# Shaping a nanobody against a ribosomal subunit interface protein

The target is a ribosomal subunit interface protein from Planctomycetota, or possibly one domain of it: MELHIQTRRVNLDEATRELVERRFMFALDQFDGFVMNVDVILEDVNGPRGGVDKHCRVLASLRGGKYVKIEDQDADLISVVNRAADRLSQVVARELDRKRDKKGAHSSGSFAEEQQPE

The starting nanobody, numbered sequentially rather than by an antibody scheme, is: QVQLQESGGGLVQAGGSLRLSCAASERISSDYAVGWFRQGPGKEREFAAAIVWSDGKTYYADSVKGRFTISRDNDKNTVYLQMNSLKPDDTAVYYCAALDPPSPPFLGVSELYDYWGQGTQVTVSS

The predicted pose of the binder on its target:
């Protein structure tokens, strides 16, 4: 799995960058090479005004050609990262289970759909 | 809201050339990618070419490499696709799209692009 973290108007110190990397690695470790590329984009949309909006976009490619896109925002950077990682893990788990059913219906799109939590 | 508008499509003989333009209504961001996708009759939409705005790096599908050239005009928020040595198999609706921010491993994935033009028809006669 190749994991890349981009930042826009967010300055991550080394400890925070490592935390973010570990969080996504932990979220995806159980999927045994099913996830190929992950690009995490972190942005502070309010910038100099004292950001209450941290945006996190995650793009992931799955073996078999499907893709995942998660977008989330929060006032707190660590909170948005944790929630995005959880959401990503849930989508990937569902796609892996669907693929293991062998004769399951293939969606016409390349995106795996996120289901709303209850 | 950013709007993309393609132009320059038309009918051309095999072996001919055509130049497509993709104009953005405003600058999308400090860095983004513009991609060209095409959909031929009875075919899936496929990647043709992309350019990352900030560094000018270009990416091409194997089917068009050496024949198509993507470029940008820094002053006009416009991307061009120069198509040379056109073949009947190049007949398609050509769409421009933008991905903000760019993600190089994903530039060929149409479903990830945020902004889309309406498309322009290119028809190559034999």
């Amino acid at each position: 799995m190749e994991l890349h973290i981009q930042t826009r108007r967010v300055n991550l110190d080394e400890a925070t960058r490592e935390l973010v990397e570990r969080r996504f690695m932990f979220a995806l470790d159980q999927f045994d090479g099913f996830v190929m590329n992950v690009d995490v984009i972190l942005e502070d949309v309010n910038g100099p005004r004292g950001g209450v909006d941290k945006h996190c976009r995650v793009l992931a490619s799955l073996r078999g050609g499907k893709y995942v896109k998660i977008e989330d925002q929060d006032a707190d950077l660590i909170s948005v990262v944790n929630r995005a990682a959880d959401r990503l893990s849930q989508v990937v788990a569902r796609e892996l289970d669907r693929k293991r059913d062998k004769k399951g219906a293939h969606s016409s799109g390349s995106f795996a759909e996120e289901q709303q939590p209850e | 809201q950013v709007q993309l508008q393609e132009s320059g499509g038309g009918l051309v003989q095999a072996g001919g050339s055509l130049r497509l333009s993709c104009a953005a209504s405003e600058r999308i961001s400090s860095d983004y990618a513009v991609g060209w996708f095409r959909q031929g009759p009875g075919k899936e939409r496929e990647f043709a070419a992309a350019i990352v705005w900030s560094d000018g790096k270009t990416y091409y599908a194997d089917s068009v490499k050496g024949r198509f050239t993507i470029s940008r005009d820094n002053d006009k928020n416009t991307v061009y696709l120069q198509m040379n040595s056109l073949k009947p198999d190049d007949t398609a609706v050509y769409y421009c799209a933008a991905l903000d921010p760019p993600s190089p491993p994903f530039l060929g994935v149409s479903e990830l692009y945020d902004y889309w033009g309406q498309g322009t028809q290119v028809t190559v006669s034999s």

The site lies mostly across the target's strands, where I41, L59 and Y67 offer hydrophobic surface among the charged R8, D39, R57, K69 and E71. Target loop residues S110 and F111 also contribute. The nanobody meets this face chiefly through CDR3.

All structures and binding effects here come from computation rather than measurement. Each mutant is made from, and compared with, the best design so far, the incumbent.

## 1. P101S and L112F

What do you predict P101S and L112F do to target engagement? They probably weaken it.

In the incumbent's CDR3, P101 rests against target R8 and I41, and L112 against target L59 and F111. The mutant cannot be placed reliably, so its contacts are unknown, and neither mutation can be singled out.

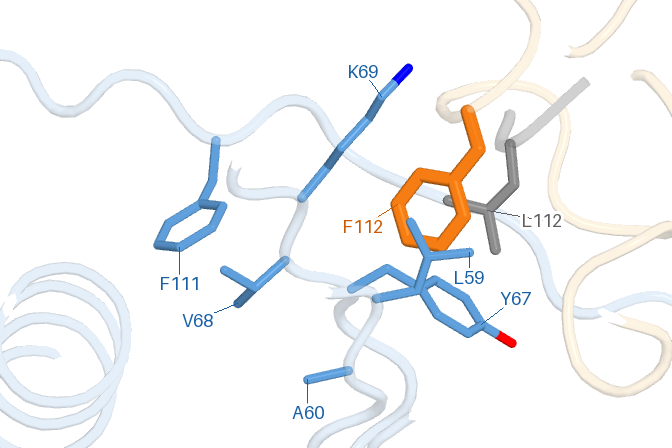
L112F is shown near target L59, Y67 and F111, with the old side chain gray, the new one orange and target residues blue. Each close-up shows one of several predicted models, with close polar atoms joined by dashes; the text goes by what most predictions agree on, which may be fewer bonds.

## 2. G108A and E111P

With G108A and E111P in CDR3, is the complex more or less stable? It is predicted to be more stable, and both mutations carry forward.

Binder position 108 has no steady contact before or after. E111 hydrogen-bonds to target S110 and packs against S110 and F111, all of which proline gives up. The contacts don't explain the gain, though either mutation might stiffen the loop.

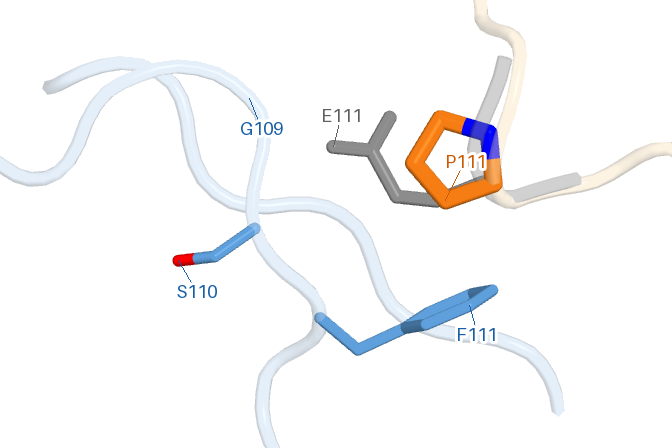
E111P is shown beside target S110 and F111.

## 3. Y32S and D114L

Do Y32S and D114L loosen the binder's hold? Yes, the modelled hold is greatly reduced.

CDR1 position 32 makes no lasting contact either way. In CDR3, D114 forms salt bridges with target R57 and K69, despite the like charge of nearby E71. Leucine keeps neither, and binder D100 and L112 lose contacts too. The missing charge is the likelier cause, although it is not tested alone.

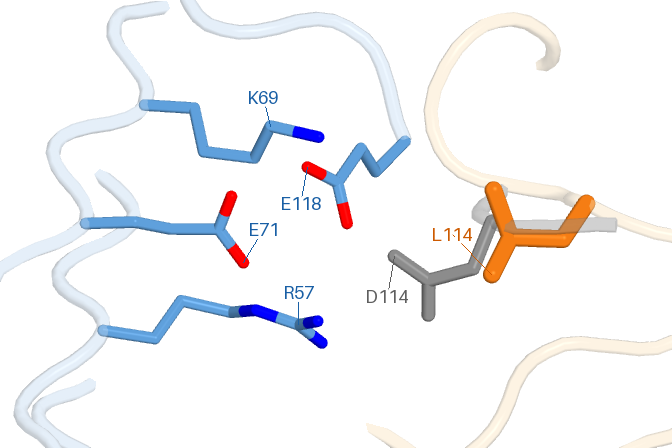
D114L is shown with target R57, K69 and E71.

## 4. F106Y

Is binding better after F106Y, or not? It is predicted to be far worse.

F106 in CDR3 nestles among target N37, D39, L59, A60, S61 and Y67. Tyrosine adds only a hydroxyl, yet no dependable pose emerges. Perhaps this spot lacks the room or the hydrogen-bond partner that a hydroxyl needs.

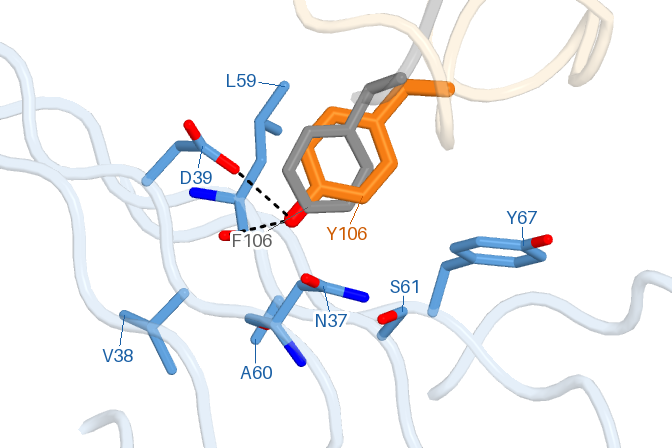
F106Y is shown among target N37, D39, L59 and Y67.

## 5. P101V and S103Y

What should P101V and S103Y do to engagement? Expect it to be much weaker.

V101 keeps proline's contacts with target R8 and I41, adding Q6 and a backbone hydrogen bond to R57. Nearby in CDR3, Y103 trades serine's hydrogen bond to target D39 for packing against H4 and D39. Binder L112 also slips off target Y67 and K69. The new contacts apparently fail to repay the losses.

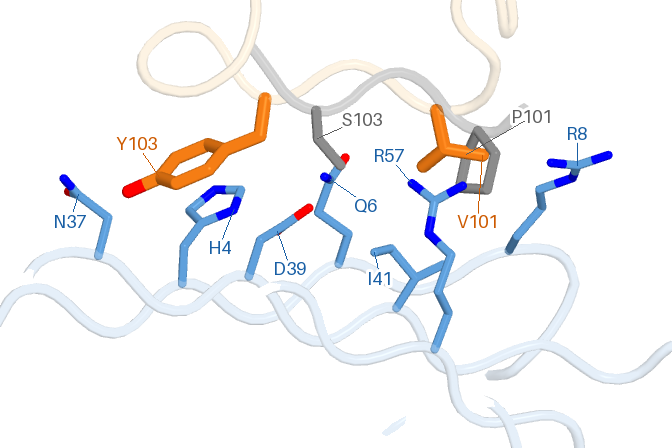
P101V and S103Y are shown with target H4, R8, D39 and I41.

## 6. D55G and P105T

Would D55G and P105T make the complex more or less stable? The computed complex is more stable, and this mutant becomes the incumbent.

Position 55 in CDR2 has no steady contact in either form. In CDR3, P105 only grazes target N37, whereas threonine settles against it, although binder P102 loses its backbone hydrogen bond to target Q6. A small polar side chain may suit N37, but D55G could share the credit.

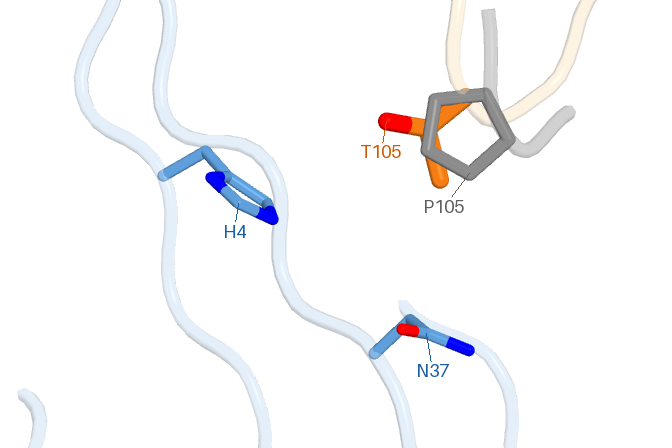
P105T is shown beside target H4 and N37.

## 7. L99H and L112V

Might L99H and L112V reduce the hold? Yes, the predicted hold falls sharply.

CDR3 position 99 only brushes the target as either residue. L112 lies against target L59 and Y67, with a backbone hydrogen bond to K69. Valine keeps L59 and gains target F111 but loses the other two, while binder D100 loses its bond to target R57. Valine may be too short, though histidine could also contribute.

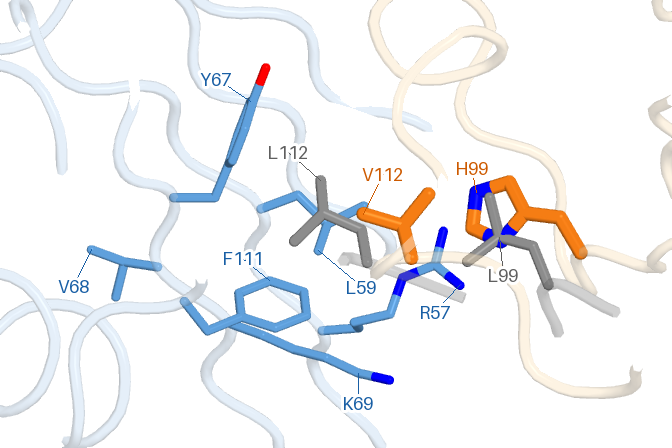
L112V and L99H are shown with target R57, L59, Y67 and K69.

## 8. V109A

Is binding better after V109A? Yes, it is computed to be better, and A109 joins the incumbent.

Both side chains at this CDR3 position lean on target Y67, but with alanine, binder P111 reaches that ring too. The smaller residue plausibly lets the loop sit closer.

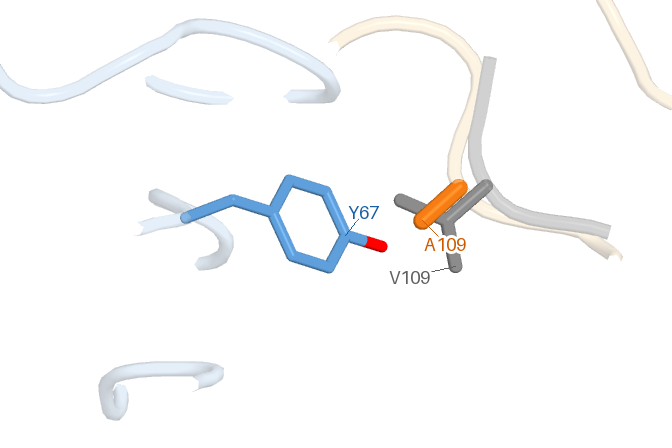
V109A is shown beside target Y67.

## 9. Y113H

What follows for engagement from Y113H? It is predicted to weaken.

Tyrosine and histidine at this CDR3 position both merely skim target K69, so the contacts leave the result unexplained.

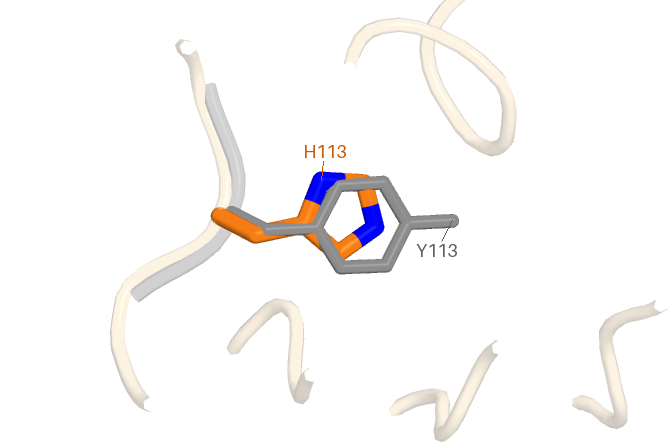
Y113H is shown with no target residue close enough to draw.

## 10. P101V

If P101V goes in alone, is the complex more or less stable? It is modelled as far less stable.

P101 now packs against target R8, I41 and R57, and valine retains only I41. Binder D31 gains a salt bridge to target R8 without rescuing the mutant. Proline's ring probably supplies both fit and backbone restraint.

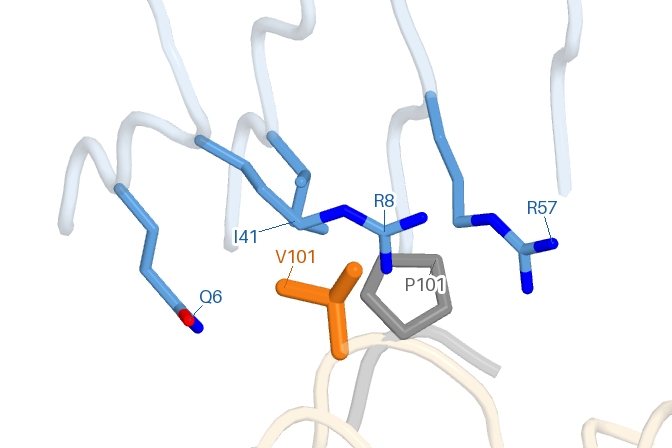
P101V is shown with target R8, I41 and R57.

## 11. A109H and L112F

Do A109H and L112F weaken the grip? Yes, the expected grip is much weaker.

H109 keeps alanine's contact with target Y67 and adds a hydrogen bond. F112 spreads over target L59, Y67, K69 and F111 but loses the backbone bond to K69. Meanwhile binder F106 leaves target Y67, and binder P101 leaves target R57. The added bulk may push the loop out of place.

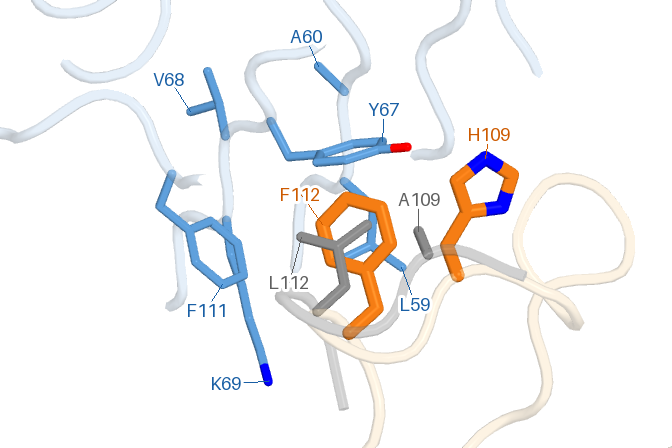
L112F and A109H are shown with target L59, Y67, K69 and F111.

## 12. L112E

Does L112E improve binding, or not? Predicted binding is far worse.

Leucine covers target L59 and Y67, while the glutamate mutant has no trustworthy pose. Burying a charge against that hydrophobic patch is probably costly.

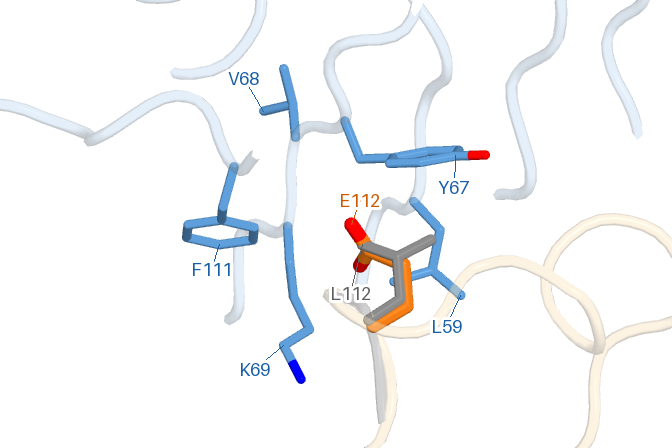
L112E is laid onto the earlier design's pose near target L59, Y67 and K69.

## 13. D100F and P101T

How do you expect D100F and P101T to affect engagement? The prediction is weaker engagement.

D100 in CDR3 makes a salt bridge with target R8 and a backbone hydrogen bond to target R57. Both vanish as the pose shifts: F100 takes over proline's packing against target R8 and I41, and T101 makes a backbone hydrogen bond to R8. This rearrangement seems to compensate only partly.

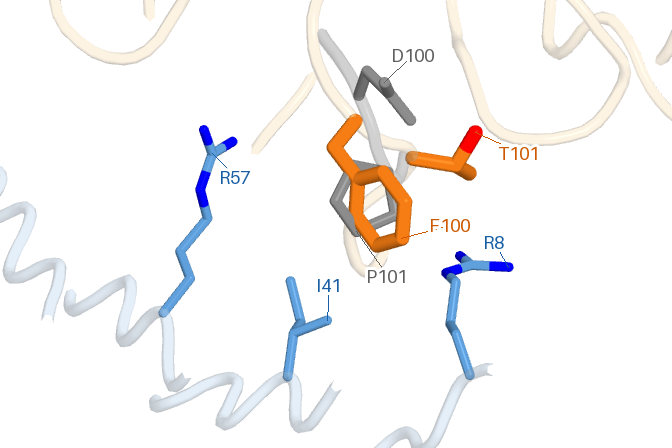
D100F and P101T are shown near target R8, I41 and R57, with the old binder laid onto the new pose.

## 14. S30D and P102K

Do S30D and P102K leave the complex more or less stable? It is computed to be much less stable.

In CDR1, S30 lightly touches target R8 and R9, while aspartate makes no steady contact. Its neighbour D31 swaps a backbone bond to target R8 for packing and a salt bridge. In CDR3, K102 turns proline's glancing contact with target Q6 into a backbone hydrogen bond. These changes don't account for so large a loss.

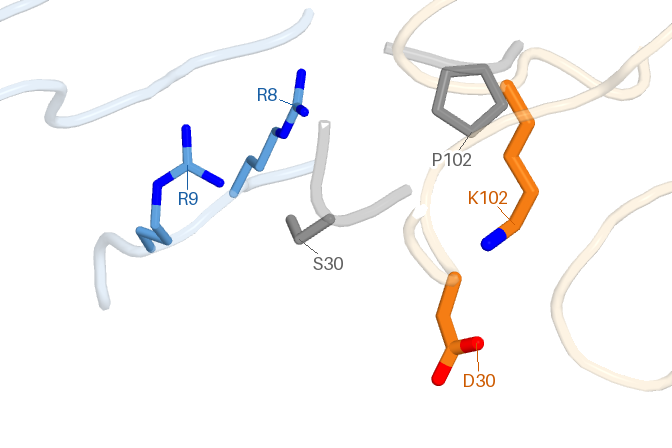
P102K and S30D are shown with target R8 and R9.

## 15. F106I and P111Y

Is the hold reduced by F106I and P111Y? Yes, the modelled hold drops steeply.

F106 sits on the patch around target L59, and P111 by now rests against target Y67, S110 and F111. The mutant has no reliable placement. Isoleucine may be a poor substitute for a flat ring, but either mutation could be responsible.

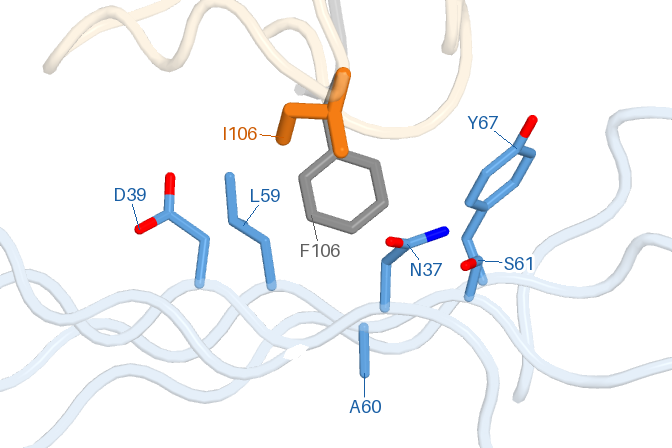
F106I is laid onto the earlier design's pose near target N37, L59 and Y67.

## 16. F106R

Is binding any better with F106R? No, it is expected to be far worse.

No convincing pose replaces phenylalanine's broad packing. Although target D39 offers an opposite charge, flexible, charged arginine probably suits the surface of target L59 and Y67 poorly.

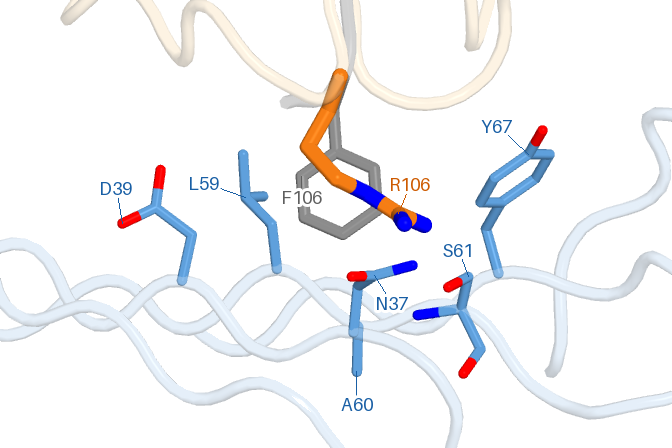
F106R is laid onto the earlier design's pose near target D39, L59 and Y67.

## What this target wants

The best design is mutant 8, which carries D55G, P105T, G108A, V109A and E111P. Its interface is confidently modelled, and it is predicted to bind far better than the starting nanobody.

Its sequence is: QVQLQESGGGLVQAGGSLRLSCAASERISSDYAVGWFRQGPGKEREFAAAIVWSGGKTYYADSVKGRFTISRDNDKNTVYLQMNSLKPDDTAVYYCAALDPPSPTFLAASPLYDYWGQGTQVTVSS

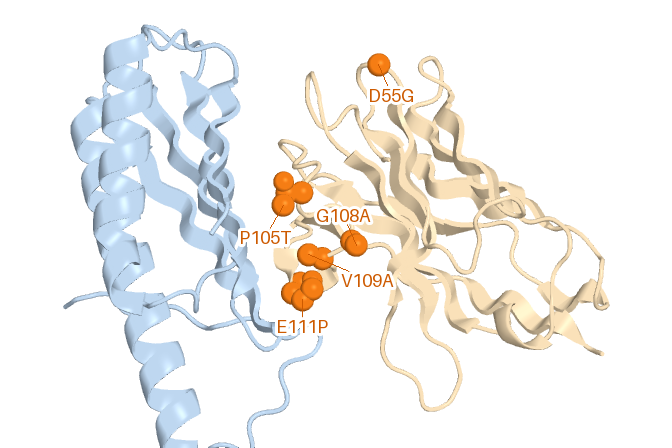
The final complex shows the target in pale blue and the binder in pale orange, with side chains that differ from the start as orange spheres.

The predictions favor a hydrophobic centre in CDR3, with phenylalanine at 106 and leucine at 112 over target L59 and Y67, and proline at 101 against target R8, I41 and R57. They prefer a small alanine at 109, which shares target Y67 with binder P111.

Around that centre, the favored design keeps acidic D100 facing target R8, acidic D114 facing target R57 and K69, and small polar S103 and T105 beside target D39 and N37. Support for these residues, and for P111, is less direct because they change only in paired mutations.

The predictions argue against a hydroxyl or a positive charge at binder position 106, a negative charge at 112, valine at 101 and histidine at 113. They also suggest caution with extra bulk, whose new contacts can come at the expense of those the loop already makes.